Side-chain substitutions in a minibinder against a thioesterase-like protein

The target was a fluoroacetyl-CoA-specific thioesterase-like domain-containing protein from the Terrabacteria group: MLSAGTTNTEEIMVSDSNTALSMGSGTLRVFATPAMIALMEGTAAQSVEPLLEKGQTTVGTEISIKHVSASPVGAHIRCESTLTEVNDRALTFEVKAYDNAGLIGEGTHHRFIVDAAKFYKKATGKLA

The starting design was a 90-residue minibinder: QNVLDRIDKDSDKMQIRVRNLQTGAVVIEKVKPGETVSAAVPAAKDSEFSLKVQYLDKNGQWQQSEFHYFTVKAGETRTVTFNLRTEKIQ

Computed backbone of the complex, before any changes:
């Protein structure tokens, strides 16, 4: 059942596929901010996907986070999402990420429930 | 209490969620609750995976297990079974 308080947790490892150097977001071999954001969005999206009606999904509309600590290649990253508000189709999440030493990032993420086929058709038709 | 004690056995909302730790790719297998649930996990390359189960409990709350880790060799498919009572994989 879709309700405030719903949580999810995901884990990944920092590898050369998700460092700032490899993703082009910086010069160091540390966990990239865009990779942390992708993990945060994915964690939140998955937390509600199984609870949606057939044909529905969510799309991200906003994310506002701080990346407060760097993590080296080989670190384990754990991300937690909490659904804090459901307002019709608009969903608000708290997202937090940790490495082996503690908190590395946190913030707020917004998603919107859409009909997947209709949303995709509208997006692709915009430039047709 | 273990997952078997907590789960709403009449719900059709249980799934196995598997992540390839090298690629980040996720596969979800929807399953019916039982004493065990299984998923087939293929690997193109030697890979390490994480697995958790997610389910609806008797209070209508969406729950998740701890993560479990396993490997699959290149070109093989491993059937991974989660036991709801022991909360372990095999």
């Amino acid at each position: 059942m879709l309700s405030a308080g719903t949580t999810n947790t995901e884990e990944i490892m920092v590898s050369d596929s998700n460092t700032a150097l490899s993703m082009g977001s910086g010069t160091l071999r540390v966990f990239a901010t865009p990779a942390m954001i992708a993990l945060m969005e994915g964690t939140a999206a998955q937390s509600v996907e199984p609870l949606l009606e057939k044909g529905q999904t969510t799309v991200g509309t906003e994310i506002s986070i701080k990346h407060v600590s760097a993590s080296p290649v080989g670190a384990h990253i754990r991300c937690e999402s909490t659904l804090t508000e459901v307002n019709d189709r608009a969903l608000t999440f708290e997202v937090k990420a940790y490495d082996n030493a503690g908190l590395i990032g946190e913030g707020t993420h917004h998603r919107f429930i859409v009909d997947a086929a209709k949303f995709y058709k509208k997006a692709t038709g915009k430039l047709a | 209490q273990n997952v078997l004690d907590r789960i709403d056995k009449d719900s059709d909302k249980m799934q196995i969620r598997v992540r390839n730790l090298q690629t980040g790719a996720v596969v979800i297998e929807k399953v019916k609750p039982g004493e065990t649930v299984s998923a087939a996990v293929p690997a193109a390359k030697d890979s390490e995976f994480s697995l958790k189960v997610q389910y609806l409990d008797k209070n209508g709350q969406w729950q998740q297990s701890e993560f479990h880790y396993f490997t699959v060799k290149a070109g093989e498919t491993r059937t991974v079974t989660f036991n709801l009572r022991t909360e372990k994989i095999q």

The site combined a largely polar target strand, including the acidic E10 and E11, with a helical patch bearing Q46, P50 and L51. Binder R17, R19 and K52 formed salt bridges with target E10. Binder Q54, Q64 and Y69 hydrogen-bonded along the strand, while binder F67 lay against it and W62 covered the helical patch. All structures and binding outcomes were computed, not measured. Each trial modified the best design so far, called the working design.

In trial 1, the predicted outcome of Q54R/Q64K was a large loss of binding. These glutamines, on binder strands 4 and 5, had hydrogen-bonded to target N8 and T9, respectively. An amide both donates and accepts hydrogen bonds, whereas the charged replacements only donate. This may have mattered, but the variant could not be placed reliably on the target and was discarded.

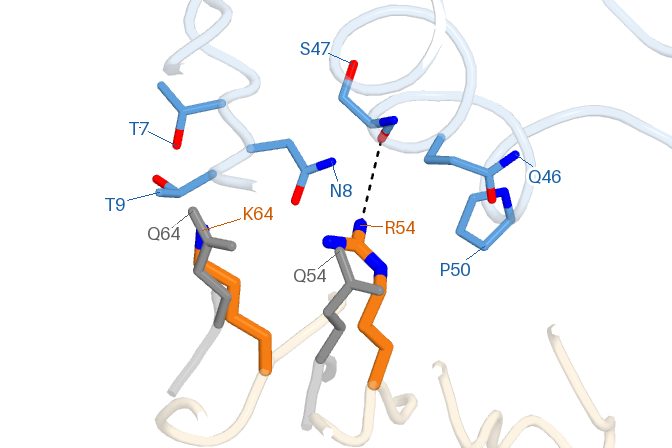
Q54R/Q64K near target N8, T9 and Q46, with old side chains gray, new ones orange and target residues blue. Each close-up shows one of several predicted models, with close polar atoms joined by dashes; only those that persist from model to model count as bonds in the text.

In trial 2, the model suggested that R19Q/Q64M lowered affinity. R19, on binder strand 1, had paired with target E10 and bonded to the backbone of E11. Glutamine lacks its charge, and methionine lacks the amide with which binder Q64 had engaged target T9. No dependable complex emerged, and either loss could have been responsible.

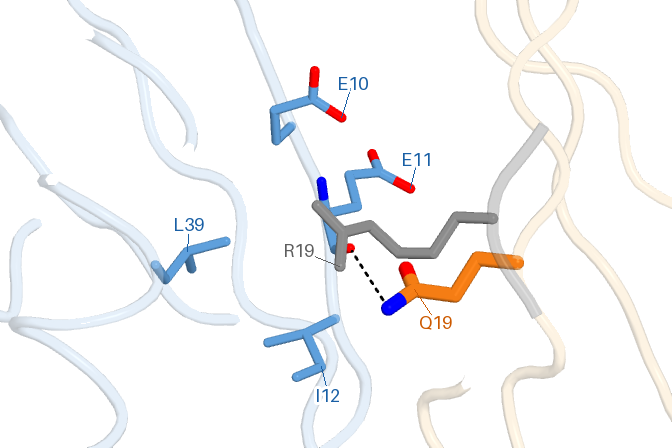
R19Q beside target E10, E11 and I12.

Trial 3 evaluated K13I/R17K/F67L, which severely hurt predicted binding. Binder loop residue K13 had bonded to the backbone of target P50, which an isoleucine side chain cannot do. Binder R17 had engaged target E10 and Q46, and binder loop residue F67 had covered target T9 through E11. With the variant's position uncertain, no substitution could be singled out.

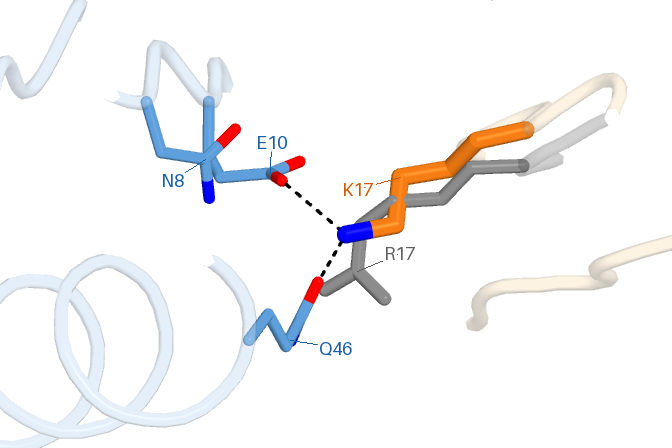
R17K beside target N8, E10 and Q46.

When R19Q/W62H/Q64E was introduced in trial 4, modelled binding became much looser, with no well-defined arrangement. The binder lost a positive charge and gained a negative one near an acidic strand. On its strand 5, a smaller, more polar ring also replaced the tryptophan covering target P50 and L51. Both charge mismatch and poorer nonpolar packing were plausible causes.

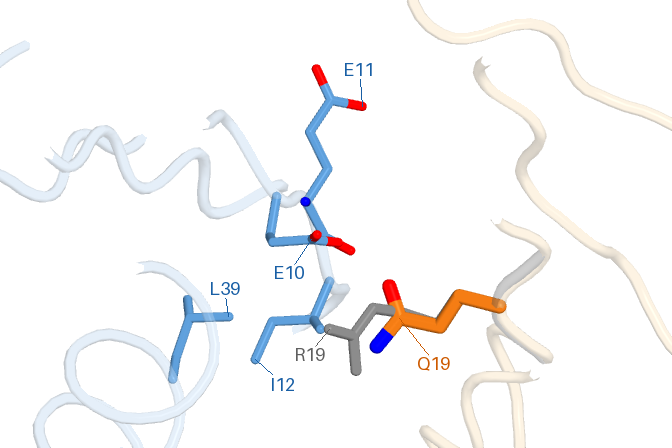
R19Q, with the variant laid onto the earlier design's pose, near target E10, E11 and I12.

In trial 5, the computed effect of Q15R/W62V/F67K was strongly unfavorable. Q15, on binder strand 1, had only grazed target P50, but binder W62 and F67 had supplied broad packing surfaces. Valine may have been too short, or lysine too polar, although no reliable structure supported either idea. The starting sequence remained the working design.

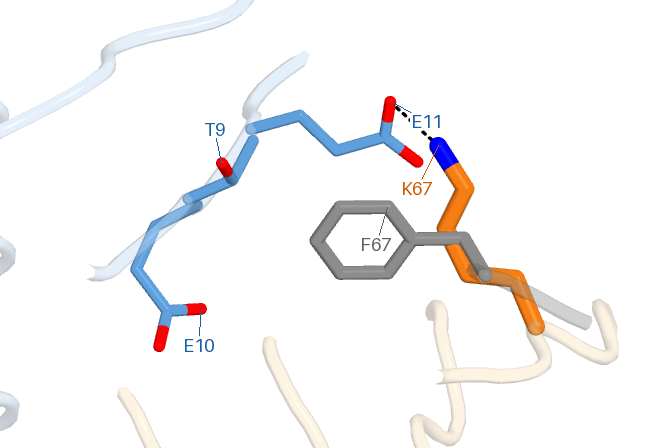
F67K beside target T9, E10 and E11.

The predicted outcome of Q22F/Q54Y in trial 6 was a gain in binding. Binder loop residue Q22 had scarcely reached target S17. Phenylalanine now packed against target M13, a good nonpolar partner for a ring, while its backbone bonded to target S15 and S17. Binder Y54 kept the hydrogen bond to target N8 and added packing against N8 and Q46. Binder L21 also came against target E11, although binder K52 lost its salt bridge. Both substitutions were carried forward, their separate contributions unknown.

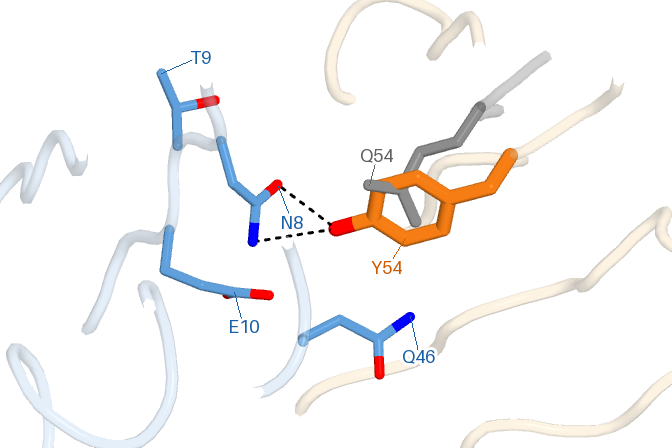
Q54Y among target N8, T9, E10 and Q46.

For trial 7, the model suggested that R17K/K52T left affinity lower than before. Binder K17 preserved the salt bridge with target E10, but threonine on binder strand 4 lost the hydrogen bonds that K52 had made to target T9, probably for lack of reach. The binder loop carrying L21 and F22 also lost some contact, and the pair was dropped.

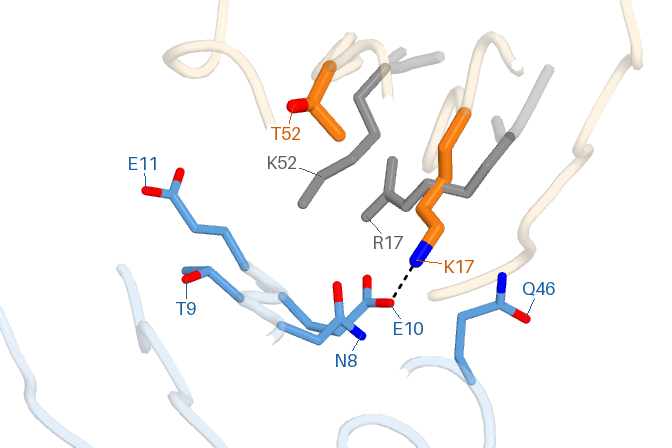
R17K/K52T near target T9, E10 and Q46.

Trial 8 tested R19K/Q64K, which greatly reduced predicted binding and left the binder's placement unresolved. Binder R19 had paired with target E10, and binder Q64 had bonded to the backbone of target T7. Lysine preserved the charge at position 19, so the loss may have reflected arginine's particular geometry, the missing amide at 64, or both. Neither substitution was kept.

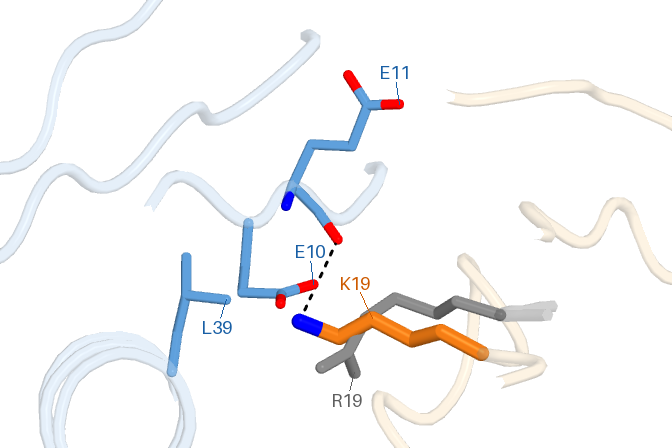
R19K beside target E10, E11 and L39.

Introducing A44E/W62L/Y69R in trial 9 gave tighter modelled binding. On binder strand 6, arginine replaced tyrosine's hydrogen bond to target E11 with a salt bridge and also lay against target H76. Binder L62 still covered target P50 and L51, suggesting that this patch did not require a ring. Binder loop position 44 made no lasting contact in either form. Charge pairing was a likely, though not isolated, source of the gain, and all three substitutions entered the working design.

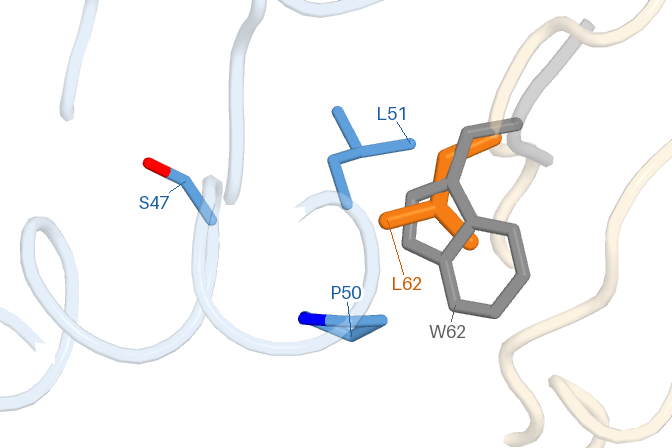
W62L beside target S47, P50 and L51.

In trial 10, F67M/R69K had a strongly unfavorable effect on computed binding. Binder M67 retained packing against target E10 and E11 but lost T9. Binder K69 retained the salt bridge with target E11 but lost H76, perhaps because lysine lacks arginine's flat guanidinium group. Elsewhere, binder R17 lost its salt bridge with target E10. These seemingly conservative substitutions were rejected.

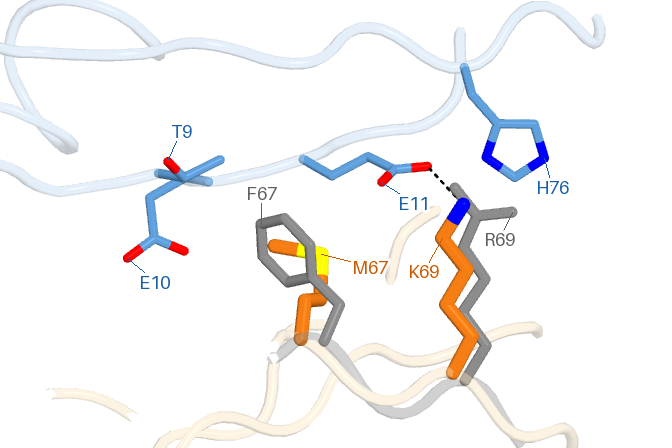
F67M/R69K near target T9, E10, E11 and H76.

The outcome of F22Q/Q64L/F67Y in trial 11 was a large predicted loss of binding. The binder gave up the ring that had met target M13 and the amide that had bonded to the backbone of target T7 and T9. It also gained a hydroxyl on the ring facing the acidic strand. No trustworthy complex showed which mattered, and the working design stood.

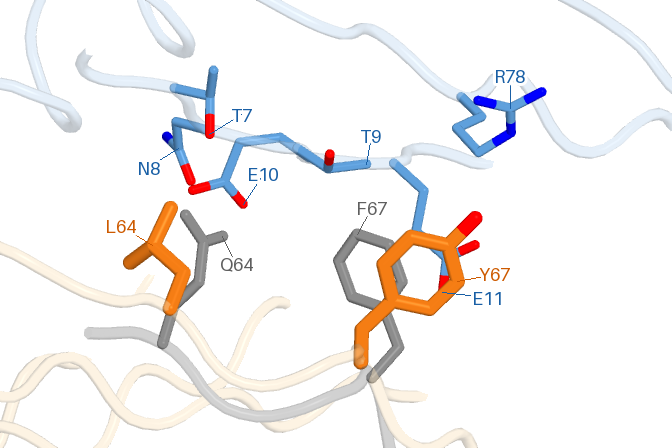
Q64L/F67Y along target T7 through E11.

In trial 12, the model put affinity far lower with F22Y/S50D/Q64H. S50, on binder strand 4, had hydrogen-bonded to target E11, so aspartate there might have been repelled. The other substitutions added polarity to the ring beside target M13 and again removed the amide at binder position 64. The binding geometry was too uncertain to separate these effects, and the variant was set aside.

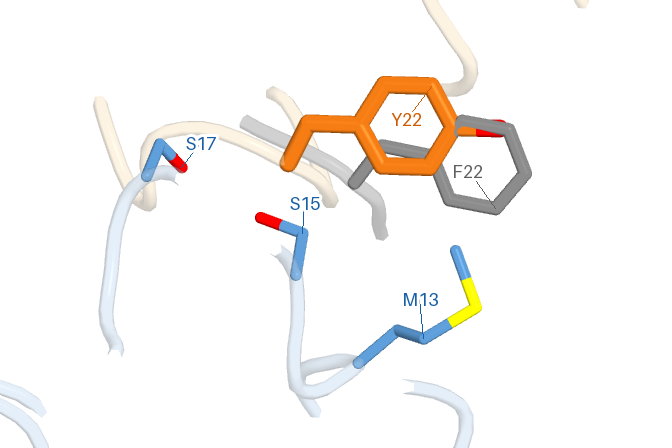
F22Y beside target M13, S15 and S17.

Trial 13 evaluated P42S/Y54M, which helped predicted binding. Position 42, on binder strand 3, had no persistent target contact before or after. Methionine merely brushed target N8, giving up tyrosine's hydrogen bond and packing, so the local contacts did not explain the gain. A small shift may have contributed, since binder R17 and I28 gained contacts with target Q46, and binder E48 bonded to target H76. Both substitutions were kept.

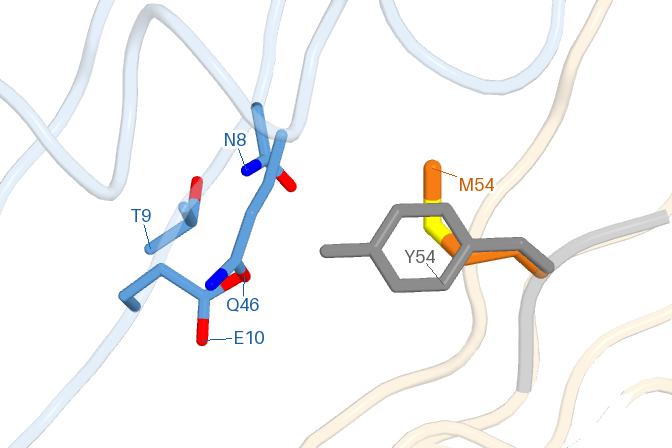
Y54M near target N8, T9, E10 and Q46.

With V26L/F67L in trial 14, modelled binding tightened. On binder strand 2, the longer leucine packed against target Q46, which valine had hardly reached. Binder L67 retained only target E11 from the stretch that phenylalanine had covered. F67L had also been part of the unfavorable trial 3, a reminder that a group's result need not apply to each member. The pair joined the working design.

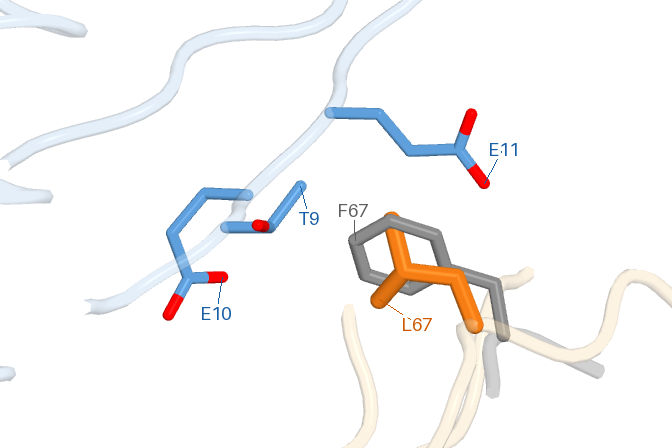
F67L beside target T9, E10 and E11.

In trial 15, the computed effect of T23S/G34S/Q63E was essentially null. Binder positions 23 and 34 lay in loops and 63 on strand 5. None engaged the target consistently before or after, which fitted the result, and the substitutions were not retained.

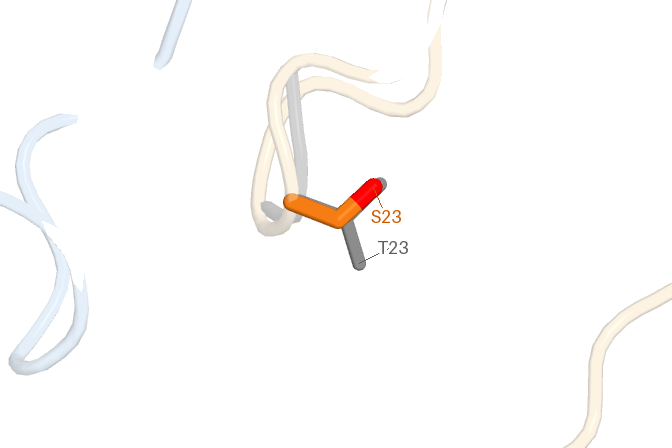
T23S, with no target residue close enough to be drawn.

The outcome of L4Y/G34S in trial 16 was no real change in predicted binding. Neither the added ring nor the added serine hydroxyl gave these binder loop positions a stable contact with the target. The working design was unchanged.

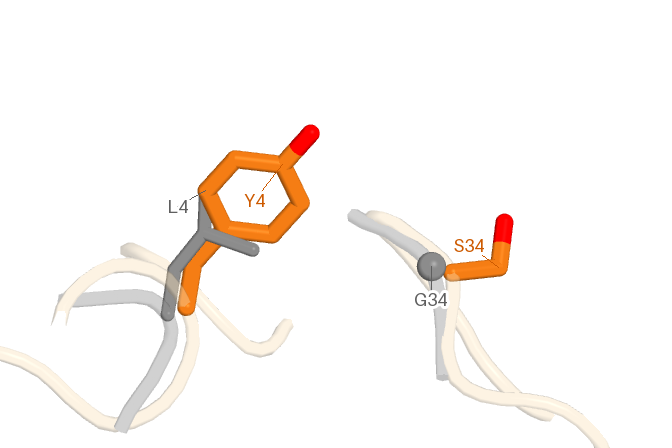
L4Y/G34S, with no target residue near enough to appear.

In trial 17, the model suggested that M14F/Q15S/Y55F raised affinity. Serine removed the marginal contact of binder Q15 with target P50, while binder positions 14, in a loop, and 55, on strand 4, remained without a regular target partner. Binder Q64 regained its bond to the target T7 backbone and binder L67 reached target E10, but binder R17 lost its salt bridge and some contact with target Q46. The contacts offered no clear explanation, and the benefit may have been indirect. All three substitutions were kept.

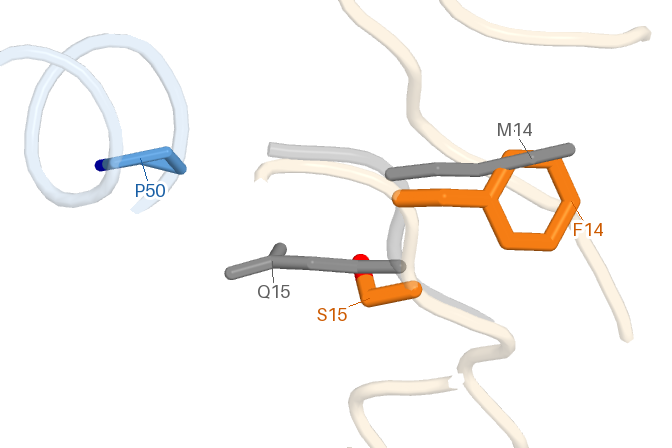
M14F/Q15S near target P50.

This was the best design overall, with far better predicted binding than the start. It carried M14F/Q15S/Q22F/V26L/P42S/A44E/Q54M/Y55F/W62L/F67L/Y69R and had the sequence: QNVLDRIDKDSDKFSIRVRNLFTGALVIEKVKPGETVSAAVSAEKDSEFSLKVMFLDKNGQLQQSELHRFTVKAGETRTVTFNLRTEKIQ

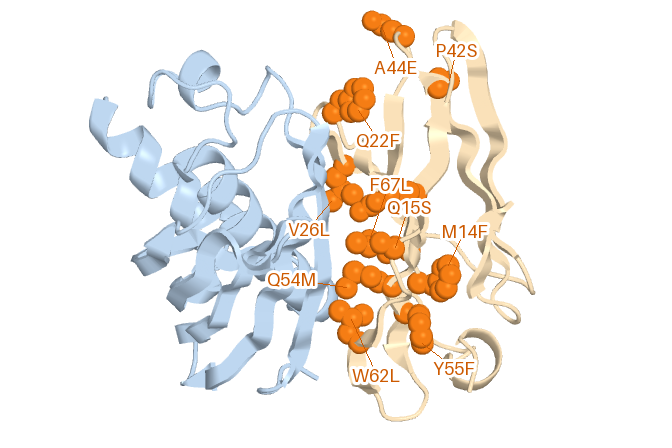
The final complex, with the target pale blue, the binder pale orange and side chains that differ from the start as orange spheres.

The predictions favored a binder that met the target strand with positive charge and hydrogen bonds. Binder R19 and K52 paired with target E10, binder R69 paired with target E11 and lay against H76, and the amide of binder Q64 held the target backbone at T7 and T9. At the helical patch, binder R17 bonded to target Q46 and binder K13 to the backbone of target P50. Around these, the favored side chains were nonpolar: binder L21 and F22 along target E11 through M13, and leucines at binder 26, 62 and 67 against target Q46, the P50 and L51 patch, and the strand, respectively. Rings were not required at binder 54, 62 or 67.

The predictions disfavored every variant that replaced binder Q64, exchanged an interface arginine for lysine, shortened binder K52, or put an acid at binder 50 or 64. Because these substitutions always came with others, they are cautions rather than established individual effects.